The binder covers a stretch of β-strand surface on a bacterial nitrogen fixation protein, where exposed backbone runs among glutamates, an arginine and a few hydrophobic side chains. All structures and binding outcomes here are computed, not measured in the lab.

Target: MKVAIASQNQRDVTGHAGRCTCFWIYSVQEGEVQGRELLEFGPGESIHDRGHEPGPGLMDCKALITQSMGPGLASRLAQRGMHAVCTEENDPEKALRAYLDGSLQPLPSSGDGGCGKH

Starting design, a 93-residue minibinder: QLFLSKLQRVKIKSIKEIKKGLYRVEFEVPKHILIAFMKEGQVDFLRRVLKELGDDLYINAEEEGDEVYIELRRKNSRRKHVIEVPKENVILQ

Predicted complex (target, then binder):
Amino acid sequence: MKVAIASQNQRDVTGHAGRCTCFWIYSVQEGEVQGRELLEFGPGESIHDRGHEPGPGLMDCKALITQSMGPGLASRLAQRGMHAVCTEENDPEKALRAYLDGSLQPLPSSGDGGCGKH
Amino acid sequence: QLFLSKLQRVKIKSIKEIKKGLYRVEFEVPKHILIAFMKEGQVDFLRRVLKELGDDLYINAEEEGDEVYIELRRKNSRRKHVIEVPKENVILQ
Repeated sequence: MKVAIASQNQRDVTGHAGRCTCFWIYSVQEGEVQGRELLEFGPGESIHDRGHEPGPGLMDCKALITQSMGPGLASRLAQRGMHAVCTEENDPEKALRAYLDGSLQPLPSSGDGGCGKH
Repeated sequence: QLFLSKLQRVKIKSIKEIKKGLYRVEFEVPKHILIAFMKEGQVDFLRRVLKELGDDLYINAEEEGDEVYIELRRKNSRRKHVIEVPKENVILQ
């Protein structure tokens, strides 16, 4: 499966996922990371710019992990059956491990609004 | 420290299973062969990358801590693929 992590600086888990243009896409098999791909959108090509539609590369992911996202993106991810995951963790691999082992849980699909601090 | 310090054109010389679930992968660059021992899932990822990138394949390999980060991409692409391998499992010949 694939898990996306918003990473505007290409190093940390970052917030404001709807306006983020850099994502690490982790390929995971049997709970183990097999590799990762850096996905970059061009200027004006963020999810927000697309009307909250995940672009190519993100659409195939099981989950999107970020420090924050707005209600528009959270609603769109829920409609697509994608997990919306917010965390205060800065380390992408620690956040990924927490999601995979269940200690970091996605937003409930019936929740209102986005997640994470601004 | 660094195994391949700059991006170089690469060809896959071989991918051989040396025991169940463990593969010896040879990356051929102009003056060296980078040998990496990978698990089957990492080889599966690598094969998908090779199919995507085709003949325009470039490699960089940087050591950080106890790991070597093997980067594969097209020469002028911002899209890069990274496989992390323990440094004891990487040999530059």

The binder's sixth strand pairs with the target through backbone hydrogen bonds, from Lys80 to target Leu38 and from Val82 to target Arg36. Alongside, its first helix rests Gln42 and Phe45 on the target. Each trial makes swaps in the baseline, the best design so far, which is initially the starting design.

Trial 1 combines Q42Y, V82Q and E84N and scores far below the baseline. No reliable pose emerges. Gln42 had hydrogen-bonded to target Gln34, and Val82 had packed against target Trp24 and Arg36. Polar glutamine may fill the valine's place poorly, outweighing any relief from removing Glu84's charge near target Glu93.

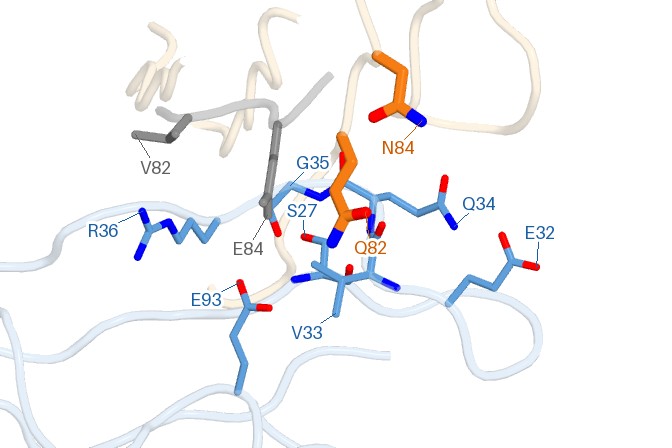
V82Q and E84N overlaid on the earlier pose near target Arg36 and Glu93, with old side chains gray, new ones orange and target residues blue. Here and below, any dashes link polar atoms that lie close in one sampled model; a bond that most other predictions lack is treated as absent in the text.

Trial 2, with R79K and K80N, gives a poorer predicted binder. Arg79 had packed against target Glu37 and formed a salt bridge with it, whereas lysine only grazes Glu37 and Leu38. Asn80 keeps the backbone bond but packs on target Trp24 instead of Leu38. Retaining the positive charge at 79 does not preserve the ion pair.

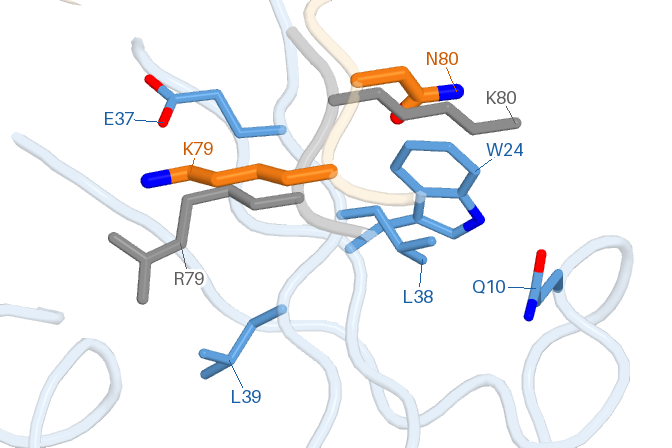
R79K and K80N beside target Trp24, Glu37 and Leu38.

In trial 3, G41L, D44N and R78K together score far below the baseline, leaving the binder's placement uncertain. Gly41 and Asp44 had only brushed target Gln29, while Arg78 lay against target Glu40. Leucine might crowd the helix against the target, though that swap is not isolated.

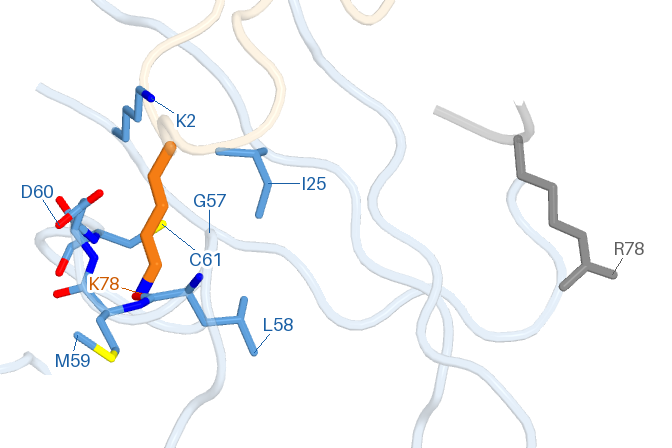
R78K overlaid on the earlier pose, with target Leu58, Met59 and Asp60.

Trial 4 introduces D44V, K80R and V82T, and the result is a much poorer predicted binder with no dependable pose. Both strand swaps fall on residues that pair with the target's backbone. Threonine keeps valine's shape but brings a hydroxyl to the contact with target Trp24, which may be unfavorable.

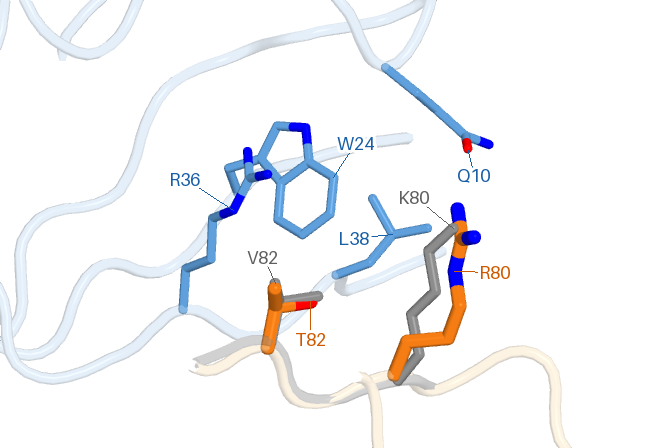
K80R and V82T overlaid on the earlier pose, near target Trp24, Arg36 and Leu38.

K39E, E52A and R78F, in trial 5, score well below the baseline, and no convincing complex forms. Ala52 removes a negative charge near target Glu37. However, Glu39 reverses the charge that had paired with target Glu32, and Phe78 removes a positive charge beside target Glu40, so the electrostatic balance probably worsens.

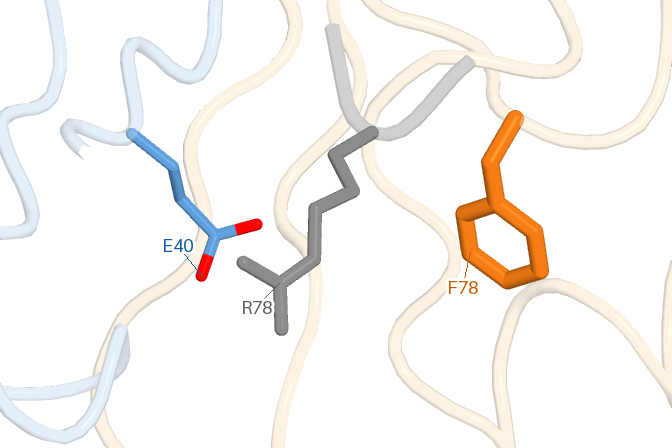
R78F overlaid on the earlier pose beside target Glu40.

Trial 6 tests Q42K, F45Y and R78P, which yield a far poorer predicted binder whose position is unresolved. Phe45 had lain across target Ser27, Gln34, Gly35 and Arg36, a site that may lack room for tyrosine's hydroxyl. The other swaps replace side chains touching target Gln34 and Glu40, and proline also constrains the loop.

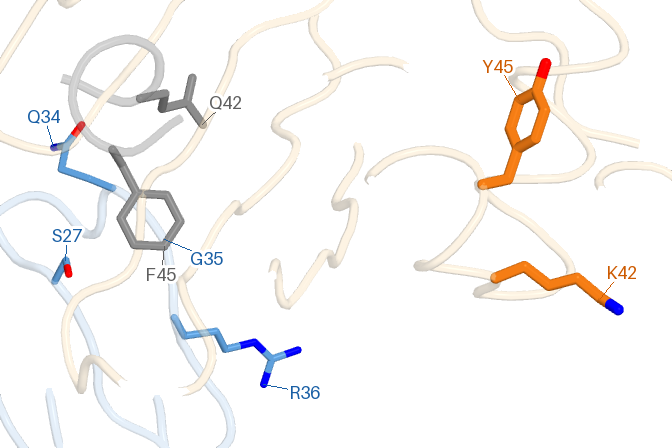
Q42K and F45Y overlaid on the earlier pose, near target Ser27 and Gln34 to Arg36.

Trial 7 pairs I18L with G41K and scores below the baseline. Position 18 has no lasting target contact either way. Lys41 packs against target Gln29, Glu30 and Glu32, forms a salt bridge with Glu30 and makes a backbone hydrogen bond to Gln34. Binder Arg48 also bonds to target Gln34, and binder Glu84 pairs with target Arg36, but Gln42 loses its hold on Gln34. These gains may come with a less favorable seating of the helix, although the contacts do not settle the cause.

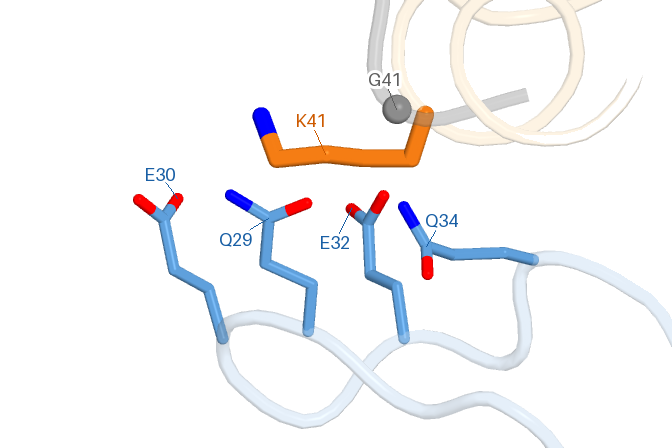
G41K among target Gln29, Glu30, Glu32 and Gln34.

With F45L and V82W, trial 8 scores far below the baseline and gives no trustworthy pose. Both swaps stay hydrophobic, but leucine lacks the flat ring that covered target Gly35, and tryptophan may be too large for the space by target Trp24. Shape seems to matter as well as hydrophobicity.

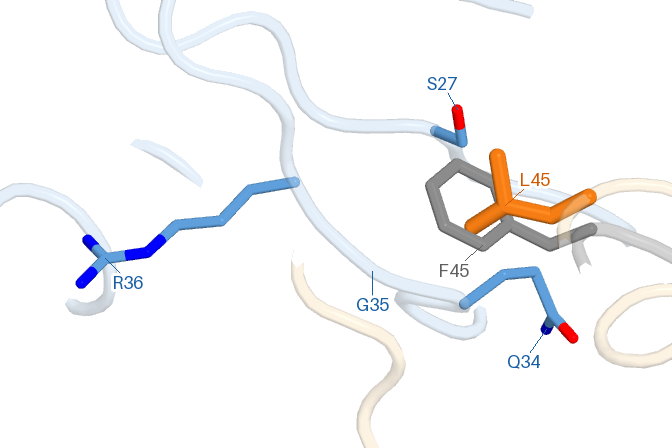
F45L beside target Ser27, Gln34, Gly35 and Arg36.

Trial 9 makes Q42S and V85A, producing a much poorer predicted binder without a settled pose. Serine offers less surface than glutamine for packing against target Gln34. Val85 had no consistent target contact, so any effect of alanine is probably indirect, perhaps through the binder's own fold.

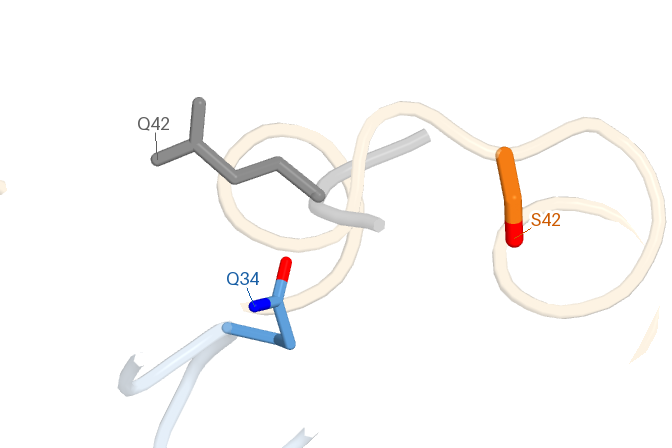
Q42S overlaid on the earlier pose beside target Gln34.

R78M and V82T score far below the baseline in trial 10, with no well-defined complex. Methionine keeps a long side chain near target Glu40 but carries no charge. Threonine again makes the contact with target Trp24 more polar, and its presence here and in trial 4 casts suspicion on it without proving the case.

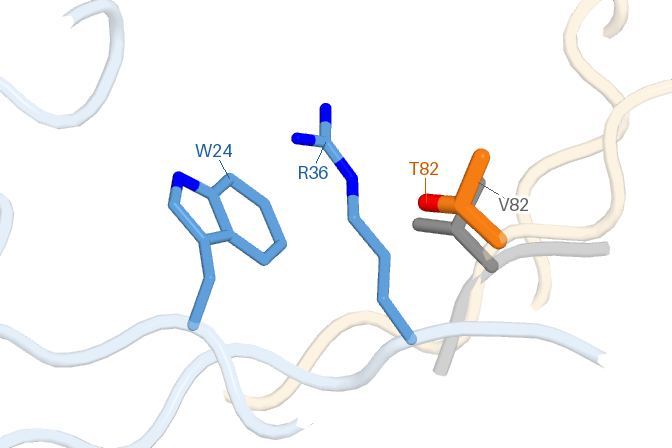
V82T beside target Trp24 and Arg36.

Trial 11 brings together G41L, E64D and H81Y and is a far poorer predicted binder. Its docking is uncertain. His81 had packed against target Glu37, Gly41 had skimmed target Gln29 and Gln34, and Glu64 made no regular contact. The trial shares G41L with trial 3, but the old contacts cannot identify the cause.

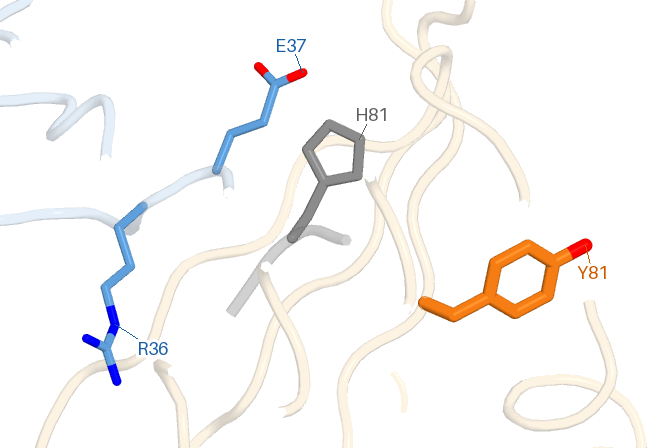
H81Y overlaid on the earlier pose, near target Arg36 and Glu37.

In trial 12, F45S and H81W score well below the baseline, and the pose cannot be assigned reliably. Serine gives up the ring that spanned target Ser27 and Gln34 to Arg36, plausibly leaving a gap. Tryptophan meanwhile enlarges the ring that had rested on target Glu37.

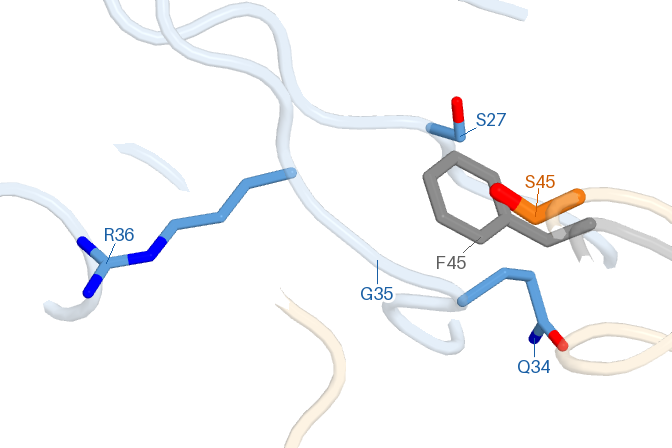
F45S beside target Ser27, Gln34, Gly35 and Arg36.

Trial 13 combines K39Y, F45N and K80M into a much poorer predicted binder, again lacking a credible pose. Tyrosine cannot reproduce Lys39's salt bridge to target Glu32, and small, polar asparagine is unlikely to replace Phe45's packing. Methionine could still pack against target Leu38, but removes another positive charge from this acidic surface.

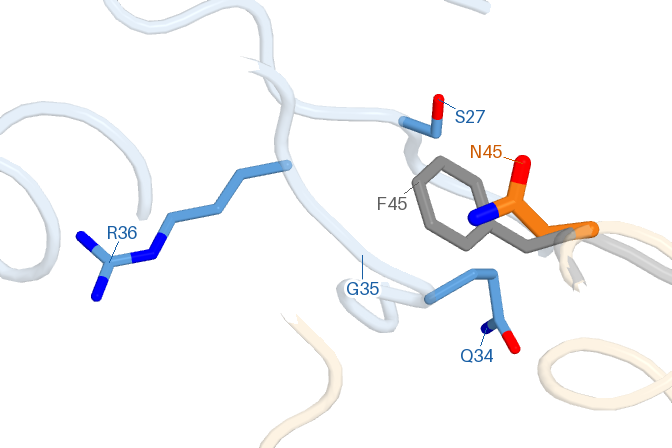
F45N overlaid on the earlier pose, near target Ser27 and Gln34 to Arg36.

Q42T and R79W, in trial 14, score far below the baseline and leave the binding mode unclear. Threonine shortens the side chain that lay on target Gln34, and tryptophan cannot form Arg79's salt bridge with target Glu37. Either loss could contribute.

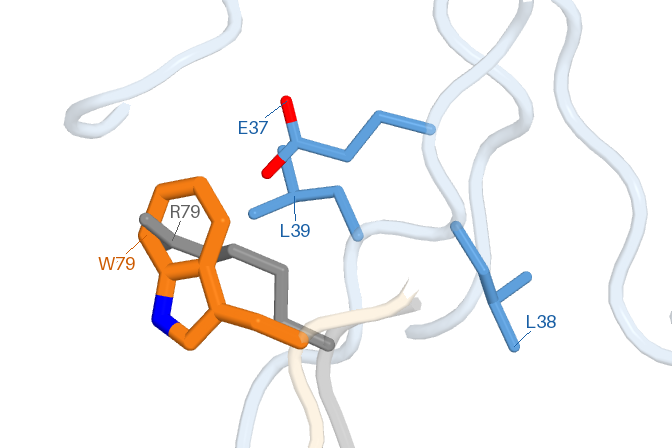
R79W overlaid on the earlier pose, near target Glu37, Leu38 and Leu39.

Trial 15 applies E40K and H81Y and scores above the baseline. Tyr81 packs against target Glu37 as histidine did, with a larger ring. Binder position 40 has no persistent contact before or after, though lysine may suit the acidic target at longer range. Binder Glu52 no longer sits close to target Glu37, which may ease repulsion, while Arg79 stops packing on that glutamate. Binder Arg48 gains a hydrogen bond to target Gln34 as Gln42 loses its own. Both swaps enter the baseline, and the tolerance of Tyr81 suggests that the other swaps hurt trial 11.

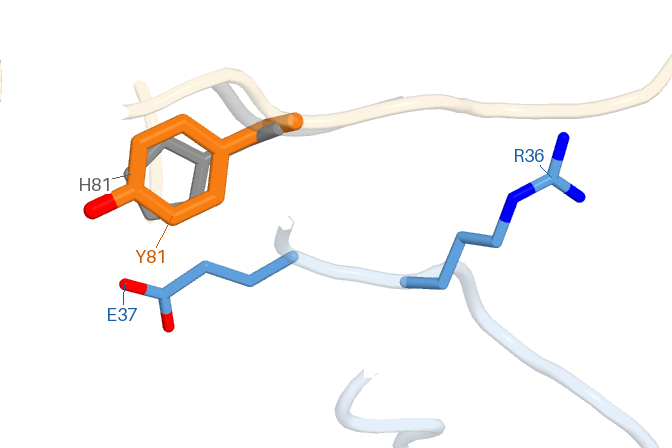
H81Y beside target Arg36 and Glu37.

Trial 16 adds E17R, Y69D and Y81W, giving a better predicted binder. Tyr69 had packed against target Arg36, and Asp69 now forms a salt bridge with it. Trp81 maintains the packing on target Glu37, while position 17 stays out of regular contact. Binder Gln42 regains its bond to target Gln34, and Arg48 loses its own. The new ion pair is a plausible contributor, but no swap is isolated. All three are carried forward, and Trp81's presence makes F45S the likelier problem in trial 12.

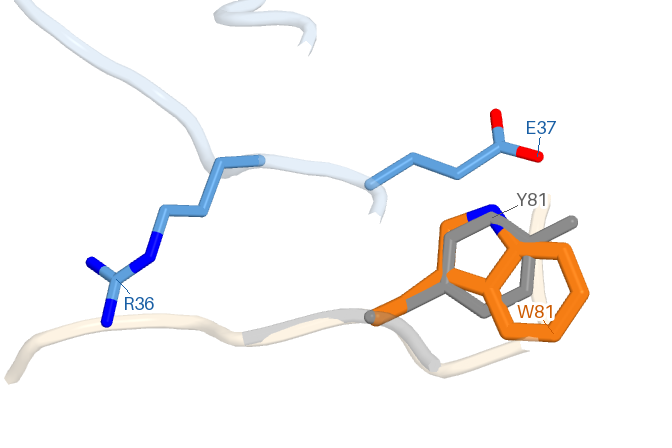
Y81W beside target Arg36 and Glu37.

Trial 17, with G41L and E84I, scores far below the baseline and yields no secure pose. In this baseline Glu84 forms a salt bridge with target Arg36 despite lying near target Glu93, and isoleucine removes both the attraction and the repulsion. Leu41 may again crowd the helix, as it accompanies a large drop wherever it appears.

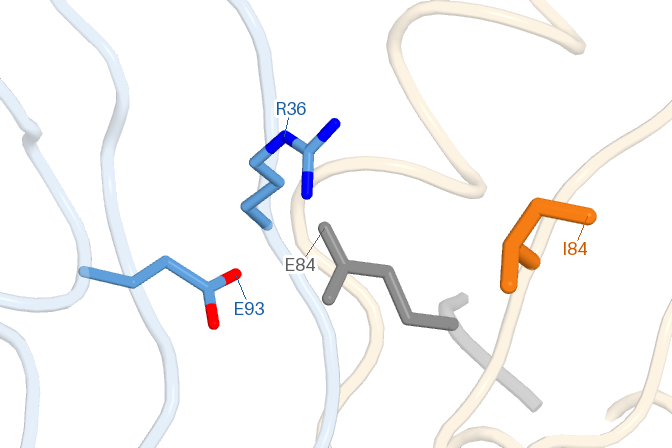
E84I overlaid on the earlier pose, near target Arg36 and Glu93.

The best design is that of trial 16, which differs from the start by E17R, E40K, Y69D and H81W. It is a far better predicted binder than the starting design, and its interface is modelled with confidence.

Final design: QLFLSKLQRVKIKSIKRIKKGLYRVEFEVPKHILIAFMKKGQVDFLRRVLKELGDDLYINAEEEGDEVDIELRRKNSRRKWVIEVPKENVILQ

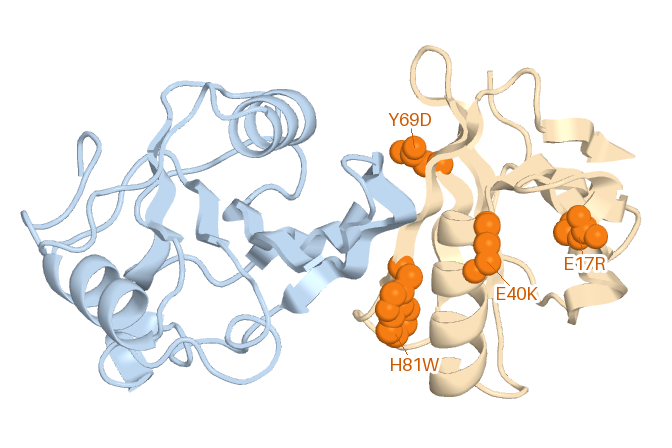
The final complex, with the target pale blue, the binder pale orange and side chains that differ from the start as orange spheres.

The predictions favor a binder that pairs its strand with the target's backbone, through Lys80 to target Leu38 and Val82 to target Arg36, with both side chains packing on target Trp24. Position 82 appears to need a compact hydrophobic residue, while 81 accommodates a large aromatic ring against target Glu37. On the helix, they favor Phe45 across target Ser27 and Gln34 to Arg36, Gln42 against target Gln34, and glycine at 41. Complementary charges complete the interface: binder Arg78 and Arg79 meet target Glu40 and Glu37, and binder Asp69 and Glu84 meet target Arg36.

The predictions disfavor leucine or lysine at 41, polar or bulky residues at 82, and replacement of Gln42, Phe45 or either loop arginine, even by similar residues. Because every trial combines swaps, these preferences are inferences from patterns across variants.